Substitutions in an antibody Fv directed at CspD

The target was the bacterial cold shock-like protein CspD: MATGKVKWFNNAKGFGFIVPDDMKEEQDVFAHYSTITMDGYRTLKAGQEVEFDLTEGPKGLHATNIKLPGQVK

The starting binder was this antibody Fv: VH: EVQLVQSGAEVKKPGESLKISCKGSGYDTTYYIIGWVRQMPGKGLEWMGDILILMDLTYYSEKFKVQVTISADKSISTAYLQWSSLKASDTAMYYCARTNSEIGAALDYWGQGTLVTVSS VL: DIVMTQTPLSLSVTPGQPASISCRSSQSLIDSGVNKNLHWYLQKPGQSPQLLIYEISNRFEGVPDRFSGSGSGTDFTLKISRVEAEDVGVYYCMQTRQLPYTFGQGTKVEIK

Computed backbone of the complex, before any changes:
Amino acid sequence: MATGKVKWFNNAKGFGFIVPDDMKEEQDVFAHYSTITMDGYRTLKAGQEVEFDLTEGPKGLHATNIKLPGQVK
Amino acid sequence: EVQLVQSGAEVKKPGESLKISCKGSGYDTTYYIIGWVRQMPGKGLEWMGDILILMDLTYYSEKFKVQVTISADKSISTAYLQWSSLKASDTAMYYCARTNSEIGAALDYWGQGTLVTVSS
Amino acid sequence: DIVMTQTPLSLSVTPGQPASISCRSSQSLIDSGVNKNLHWYLQKPGQSPQLLIYEISNRFEGVPDRFSGSGSGTDFTLKISRVEAEDVGVYYCMQTRQLPYTFGQGTKVEIK
């Protein structure tokens, strides 16, 4: 489980990028709306803090299981 | 220091193919969306579609979907607009612009434009 | 598609006088109650368009404070408090609420 901040999220397109907190180099992580597991709306806002699983895909790093930090369920 | 530099003007005949380019510099080009905008002679602006260069993710306005191909080569920070068979009605100025999703997908920086003339 | 309608299509202004351009959308440009999906561009003669105002009312870097934007929902206005010679050109509004993104028809501003 990694943490980071949303760099931007394009609501019309349903995707964006997250900047991980603890990466040794700045490597933005792709985020798709379908991998957001928070209750309610499946969207993100720039600057929003999130928790996520880091996954390596064919075109680079992807975020999955995206949620708000410390979300009670 | 953000710059988008487009390839030069083109004069073509109907039926010919064409690929024009838009090279970005002064920012990390792979994490941005590059849009294409057409301006027919004496007319307004038309958004054609765009591409997220890192992921090779494209969207086409339905009007242009079968007329053009949008692509990119991230290794040289370049987006492309391509026709397989030009028509006289493709005569226009074509701009590339950076879509800044941090400010509501506004087109914050524009290339200088590529004039494409298609005539018999 | 969201249709963007600008009025007037042409405007002739005495230098130093105010100008006002209206942009109306066929659908609301507010999503989730907070997003502002309306932007303004100026295309000066012989030049590429340039961003003036983003998200209804925010001036882009280097844009003089005589330019202001306002509006909500479906009605938006660009105002120039004192038109100068360098302000001539065609002004476009643009929505980014949904794909495809669409522009208004443009408003040509000239000095009388």

Binder residues carry the prefix H: or L: for the heavy or light chain, target residues carry none, and numbering runs sequentially along each chain. Every structure and outcome here was computed, and none was tested by experiment.

The site was an aromatic patch on the target's strands, made of Trp8, Phe15, Phe17 and Phe30 and bordered by Asn10, Lys13, Asp28 and Lys59. The heavy chain covered the rings, while CDR-L3 met the edge near Asn10. Each variant was built on and compared with the best design so far, called the reference.

1. H:Y31N replaced a tyrosine that lay against Phe17 and Asp28, and H:M55V a methionine against Phe30 and Lys59. Together they likely made the binder looser than the starting design. No reliable pose emerged, so lost packing was only a plausible explanation.

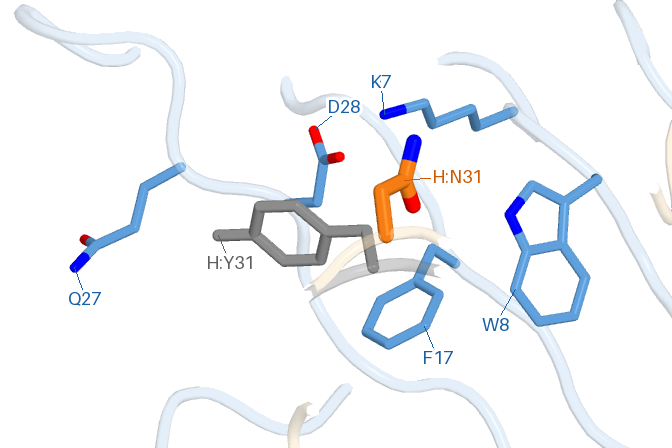
H:Y31N is overlaid on the reference pose near Trp8, Phe17 and Asp28, with the old side chain gray, the new one orange and target residues blue. Only one of the repeated predictions is pictured each time, with dashes for its possible hydrogen bonds; some don't hold up in repeat predictions, and the text doesn't count them.

2. H:S101N changed a serine that touched Trp8 and hydrogen-bonded to Asn10, and L:N37L a residue without lasting target contact. Modelled in complex, the variant seemed a stronger binder and became the reference. H:Asn101 kept the serine's partners and L:Leu37 found none. Elsewhere, H:Tyr59 gained a hydrogen bond to the Lys13 backbone, while H:Ile33 left Trp8 and Lys13. Neither substitution could be credited alone.

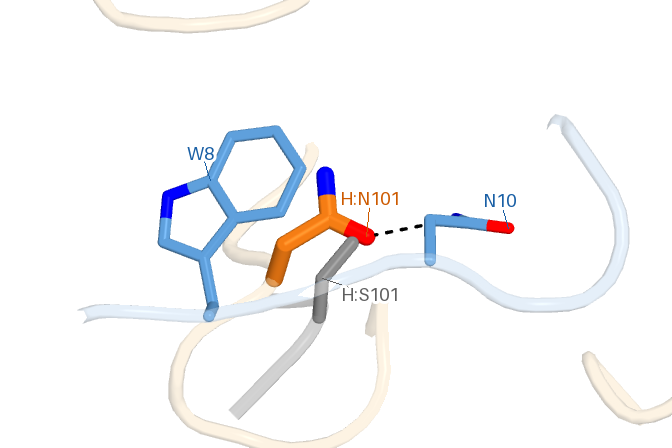
H:S101N is shown beside Trp8 and Asn10.

3. H:Y59N removed that tyrosine, which also rested on Lys13 and Phe15, and L:G33R replaced a glycine with no steady partner. Bearing both, the binder was predicted to bind far less strongly. The complex could not be placed with confidence, leaving the cause open.

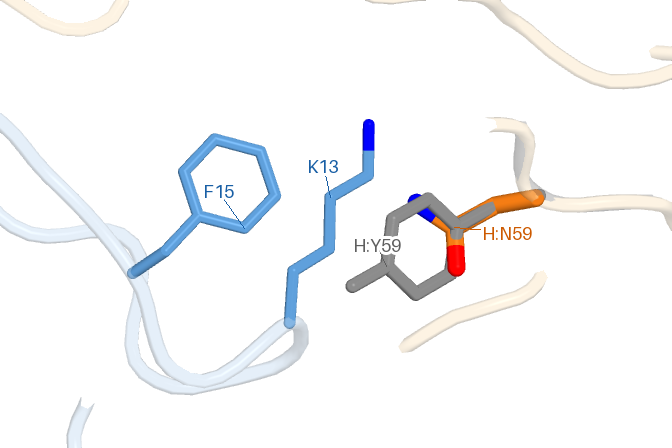
H:Y59N is overlaid on the reference pose beside Lys13 and Phe15.

4. Here we examined H:L52Y, at a leucine lying on Phe15, Phe17 and Phe30, with L:Q98V, at a glutamine grazing Ala12, and L:Y101V, at a tyrosine hydrogen-bonded to Asn10. Predicted binding was greatly diminished, with no dependable pose. Crowding of the rings or loss of the hydrogen bond may have contributed.

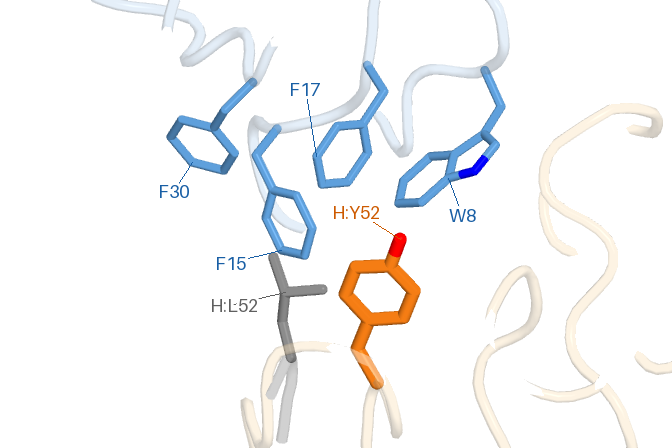
H:L52Y is shown among Trp8, Phe15, Phe17 and Phe30.

5. H:E102D shortened a CDR-H3 glutamate resting on Trp8. Judged against the reference, it conferred essentially no change in computed binding and was not kept. The aspartate only brushed Lys7 and Trp8, H:Tyr59 lost its contacts, and H:Ile33 returned to Lys13. Those losses were apparently minor or offset.

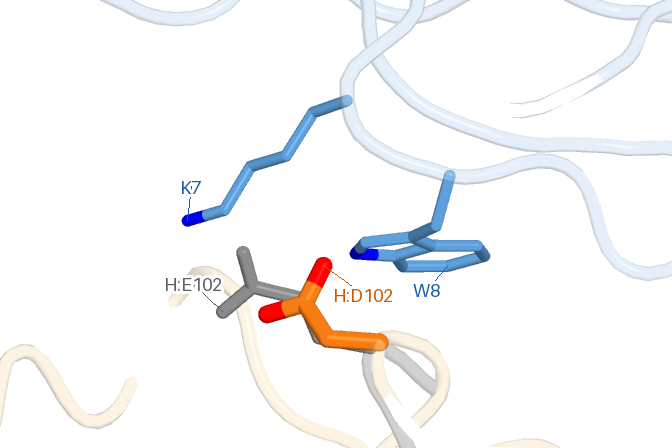
H:E102D is shown beside Lys7 and Trp8.

6. H:L52V shortened the leucine on the phenylalanines, H:N101F replaced the asparagine at Trp8 and Asn10, and L:L99I reshaped a leucine against Ala12 and Lys13. The variant showed far poorer predicted binding. Its pose was uncertain, but shorter reach toward the rings and a missing polar group at Asn10 were possible causes.

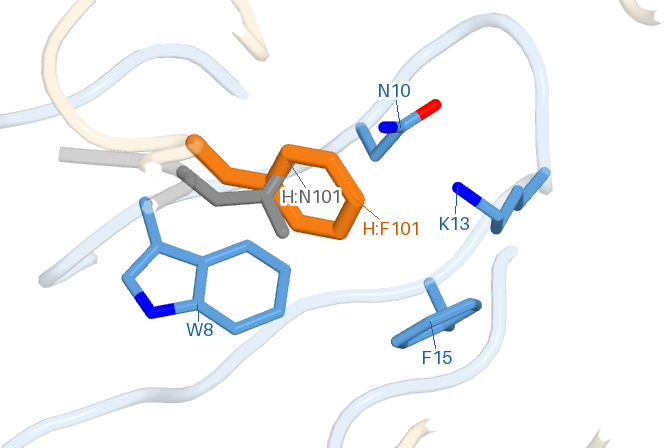
H:N101F is shown with Trp8, Asn10, Lys13 and Phe15.

7. H:I33N replaced a CDR-H1 isoleucine that leaned on Phe15. It likely made the binder looser than the reference. The asparagine scarcely reached Lys13 or Phe15, suggesting that it gave up nonpolar contact without gaining a polar one.

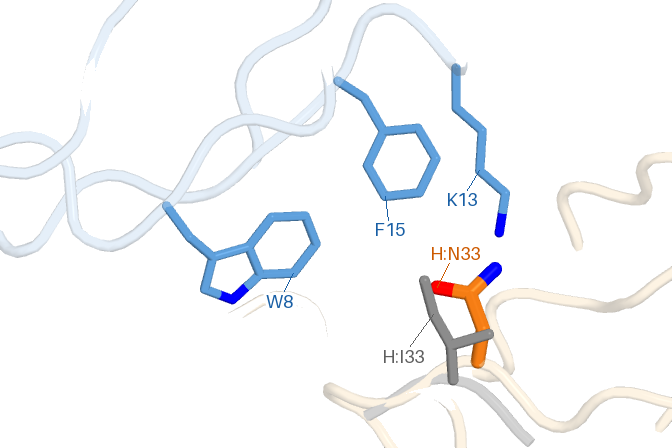
H:I33N is shown with Trp8, Lys13 and Phe15.

8. H:Y31K and H:M55I changed the tyrosine on Phe17 and Asp28 and the methionine on Phe30 and Lys59, while L:S32F changed an unengaged serine. The modelled variant seemed about as strong a binder, and the reference stayed. H:Lys31 formed a salt bridge with Asp28, H:Ile55 preserved the methionine's contacts, and L:Phe32 met Asn11, Tyr41 and Thr43. The gains may have balanced lost packing on Phe17 and between H:Leu52 and Phe30.

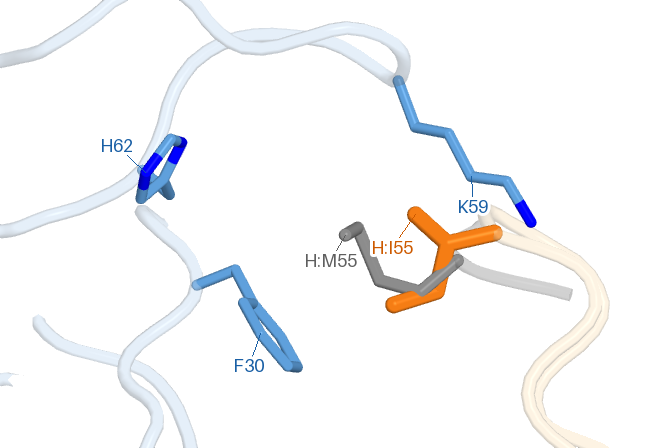
H:M55I is shown with Phe30, Lys59 and His62.

9. H:M55S put a small polar residue in place of that methionine, and L:G33E an acid in place of the unengaged glycine. Bearing these, the binder was expected to bind far less strongly. No trustworthy pose resulted, though serine plausibly could not cover Phe30 as methionine and isoleucine had.

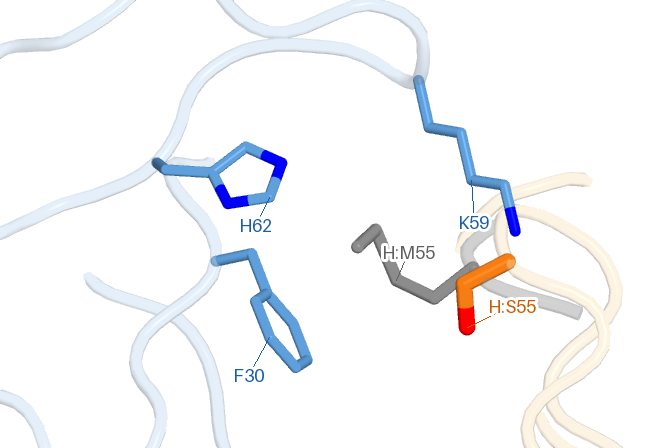
H:M55S is overlaid on the reference pose near Phe30, Lys59 and His62.

10. Here we examined H:I33E, again at the isoleucine on Phe15. Predicted binding was enhanced, and this became the reference. The glutamate formed a salt bridge with Lys13, although L:Leu99 lost contact with Ala12. Its length and negative charge probably supplied what asparagine had lacked.

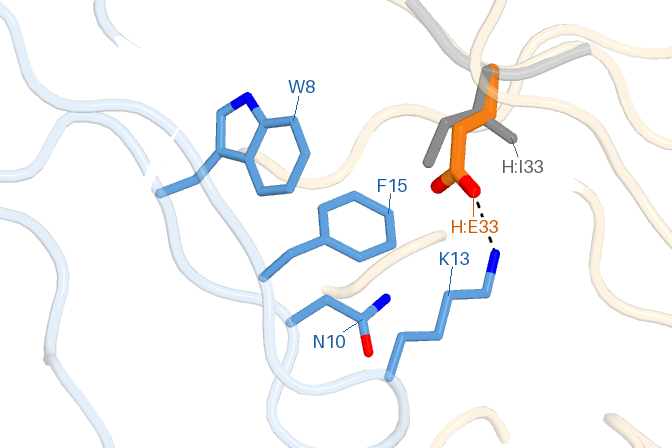
H:I33E is shown with Trp8, Asn10, Lys13 and Phe15.

11. H:Y59D replaced the tyrosine on Lys13 and Phe15, while L:G33S and L:V34G changed CDR-L1 residues lacking steady contacts. Judged against the reference, they conferred improved computed binding and were carried forward. H:Asp59 added a salt bridge to Lys13, L:Ser33 hydrogen-bonded to Asn11 and touched Lys45, and L:Gly34 stayed unengaged. Either new attachment could have helped.

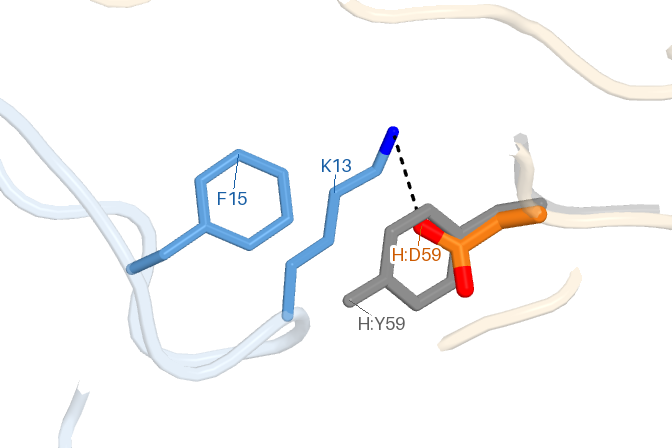
H:Y59D is shown beside Lys13 and Phe15.

12. H:D59R reversed the charge of that aspartate paired with Lys13. The variant showed poorer predicted binding. Arginine still touched the lysine and hydrogen-bonded to its backbone, but the salt bridge was gone, suggesting that charge mattered here beyond simple contact.

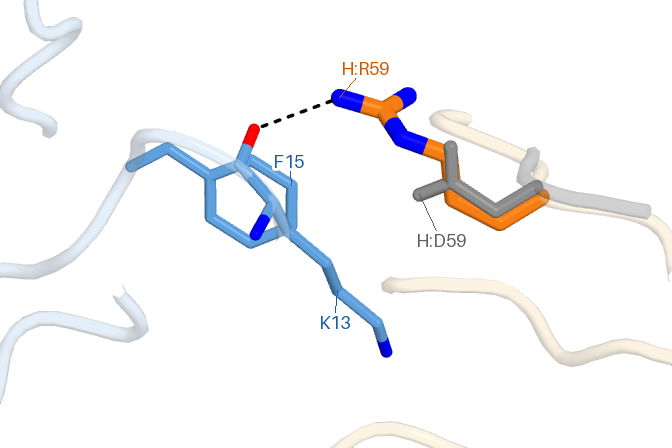
H:D59R is shown beside Lys13 and Phe15.

13. H:N101F replaced the asparagine at Trp8 and Asn10, and L:T96L a threonine skimming Ala12. The pair likely made the binder looser. H:Phe101 touched both partners without the hydrogen bond, and L:Leu96 still only skimmed Ala12. H:Tyr31 also lost its bond to the Asp28 backbone, H:Glu33 its packing on Lys13, and H:Glu102 its contact with Lys7, so the cost may have been distributed.

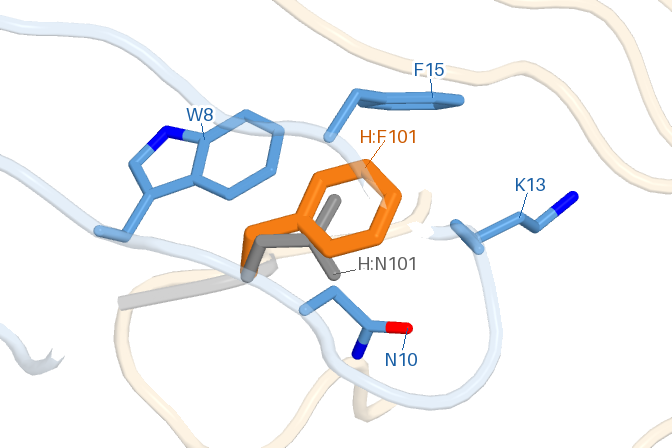
H:N101F is shown among Trp8, Asn10, Lys13 and Phe15.

14. H:N101F then replaced the same asparagine on its own. Modelled with the target, the variant seemed a weaker binder. The ring contacted Trp8, Asn10, Lys13 and Phe15, but Asn10 lost its hydrogen bonds to both this position and L:Tyr101, and H:Glu102 left Lys7. Broader packing apparently could not repay the lost polar contacts.

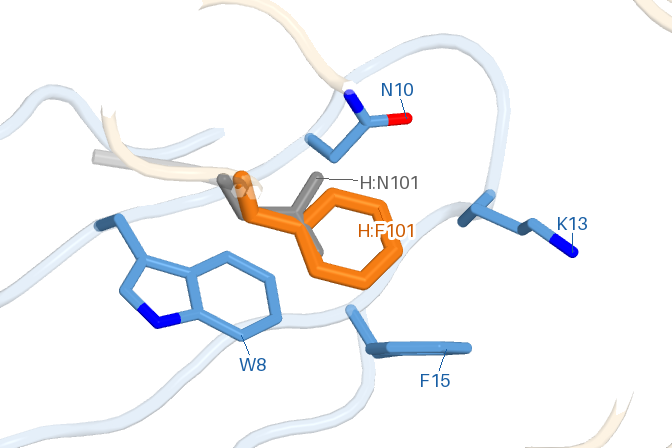
H:N101F is shown near Trp8, Asn10, Lys13 and Phe15.

15. H:Y31D replaced the tyrosine on Phe17 and Asp28, while H:D59R and L:L99Y changed the aspartate and leucine contacting Lys13. Bearing all three, the binder was predicted to bind far less strongly. With the pose unresolved, repulsion from like charges near Asp28 and Lys13 remained a conjecture.

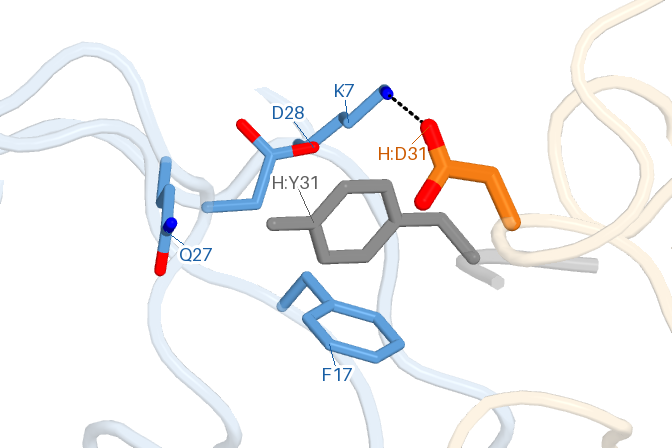
H:Y31D is shown with Lys7, Phe17, Gln27 and Asp28.

16. Here we examined H:Y31H at that same tyrosine, H:E102R at the glutamate on Lys7 and Trp8, and L:S33T at the serine on Asn11 and Lys45. Computed binding was essentially unaffected, and the reference stayed. H:His31 kept the packing but lost the Asp28 hydrogen bond, and H:Arg102 kept its partners while bringing positive charge near Lys7. L:Thr33 retained the serine's contacts and added a backbone hydrogen bond to Lys45, perhaps compensating.

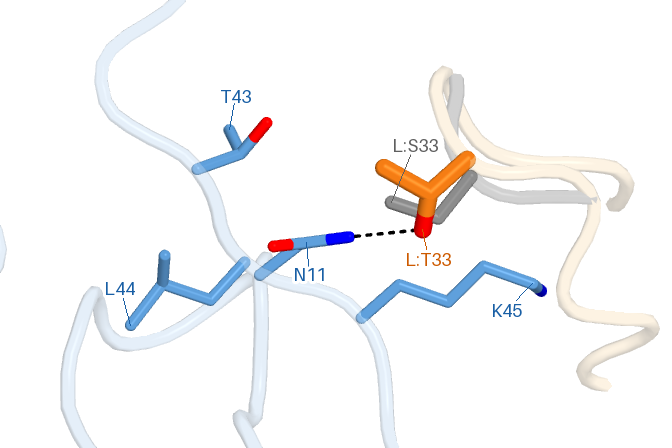
L:S33T is shown with Asn11, Thr43, Leu44 and Lys45.

17. H:D50N neutralized an aspartate salt-bridged to Lys13, and L:L99N replaced the leucine against that lysine. The variant showed far poorer predicted binding. H:Asn50 hardly reached Lys13 and L:Asn99 held no steady contact. Losing charge pairing and nonpolar cover together probably explained the drop, though their shares were not separated.

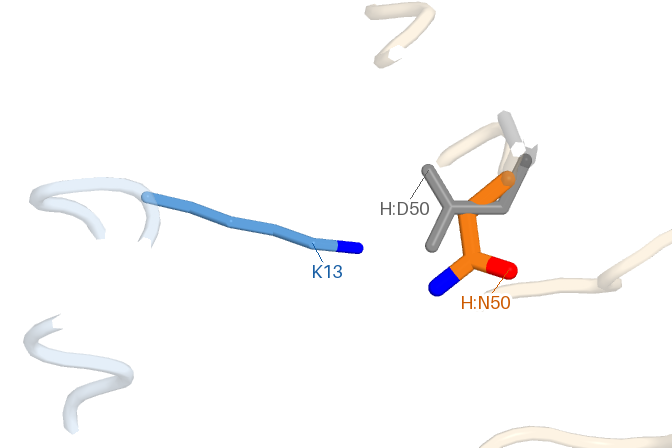
H:D50N is shown beside Lys13.

The best design overall was variant 11, carrying H:I33E, H:Y59D, H:S101N, L:G33S, L:V34G and L:N37L. It had a confidently modelled interface and was predicted to bind far better than the start.

Its sequence was: VH: EVQLVQSGAEVKKPGESLKISCKGSGYDTTYYEIGWVRQMPGKGLEWMGDILILMDLTDYSEKFKVQVTISADKSISTAYLQWSSLKASDTAMYYCARTNNEIGAALDYWGQGTLVTVSS VL: DIVMTQTPLSLSVTPGQPASISCRSSQSLIDSSGNKLLHWYLQKPGQSPQLLIYEISNRFEGVPDRFSGSGSGTDFTLKISRVEAEDVGVYYCMQTRQLPYTFGQGTKVEIK

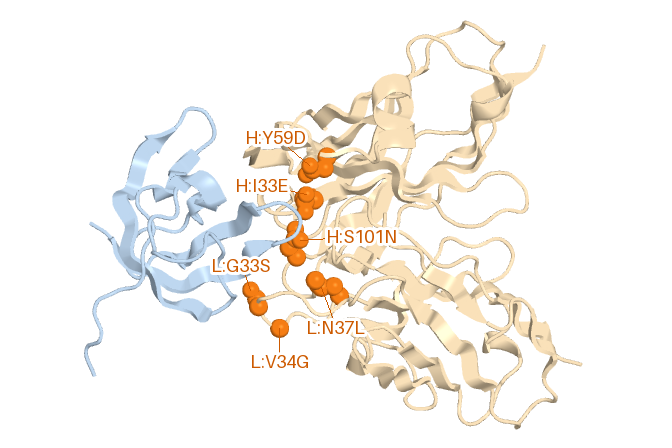
The final complex is shown with the target pale blue, the binder pale orange and side chains differing from the start as orange spheres.

The predictions favored surrounding Lys13 with acids, namely H:Glu33, H:Asp50 and H:Asp59, with nonpolar L:Leu99 alongside. Over Phe15, Phe17 and Phe30, the favored designs kept the aliphatic surface of H:Leu52, H:Leu54, H:Met55 and H:Leu57. At the polar rim, they offered hydrogen-bonding side chains: H:Asn101 and L:Tyr101 for Asn10, and L:Asp31 and L:Ser33 for Asn11. H:Tyr31 and H:Glu102 tolerated some replacements, although the tyrosine was only changed in combinations.

The predictions disfavored arginine in place of H:Asp59, a short neutral amide at H:33, and phenylalanine in place of H:Asn101. They also argued against resizing H:Leu52, shrinking H:Met55 to valine or serine, or stripping Lys13 of charge pairing and cover, though that evidence came from combined substitutions.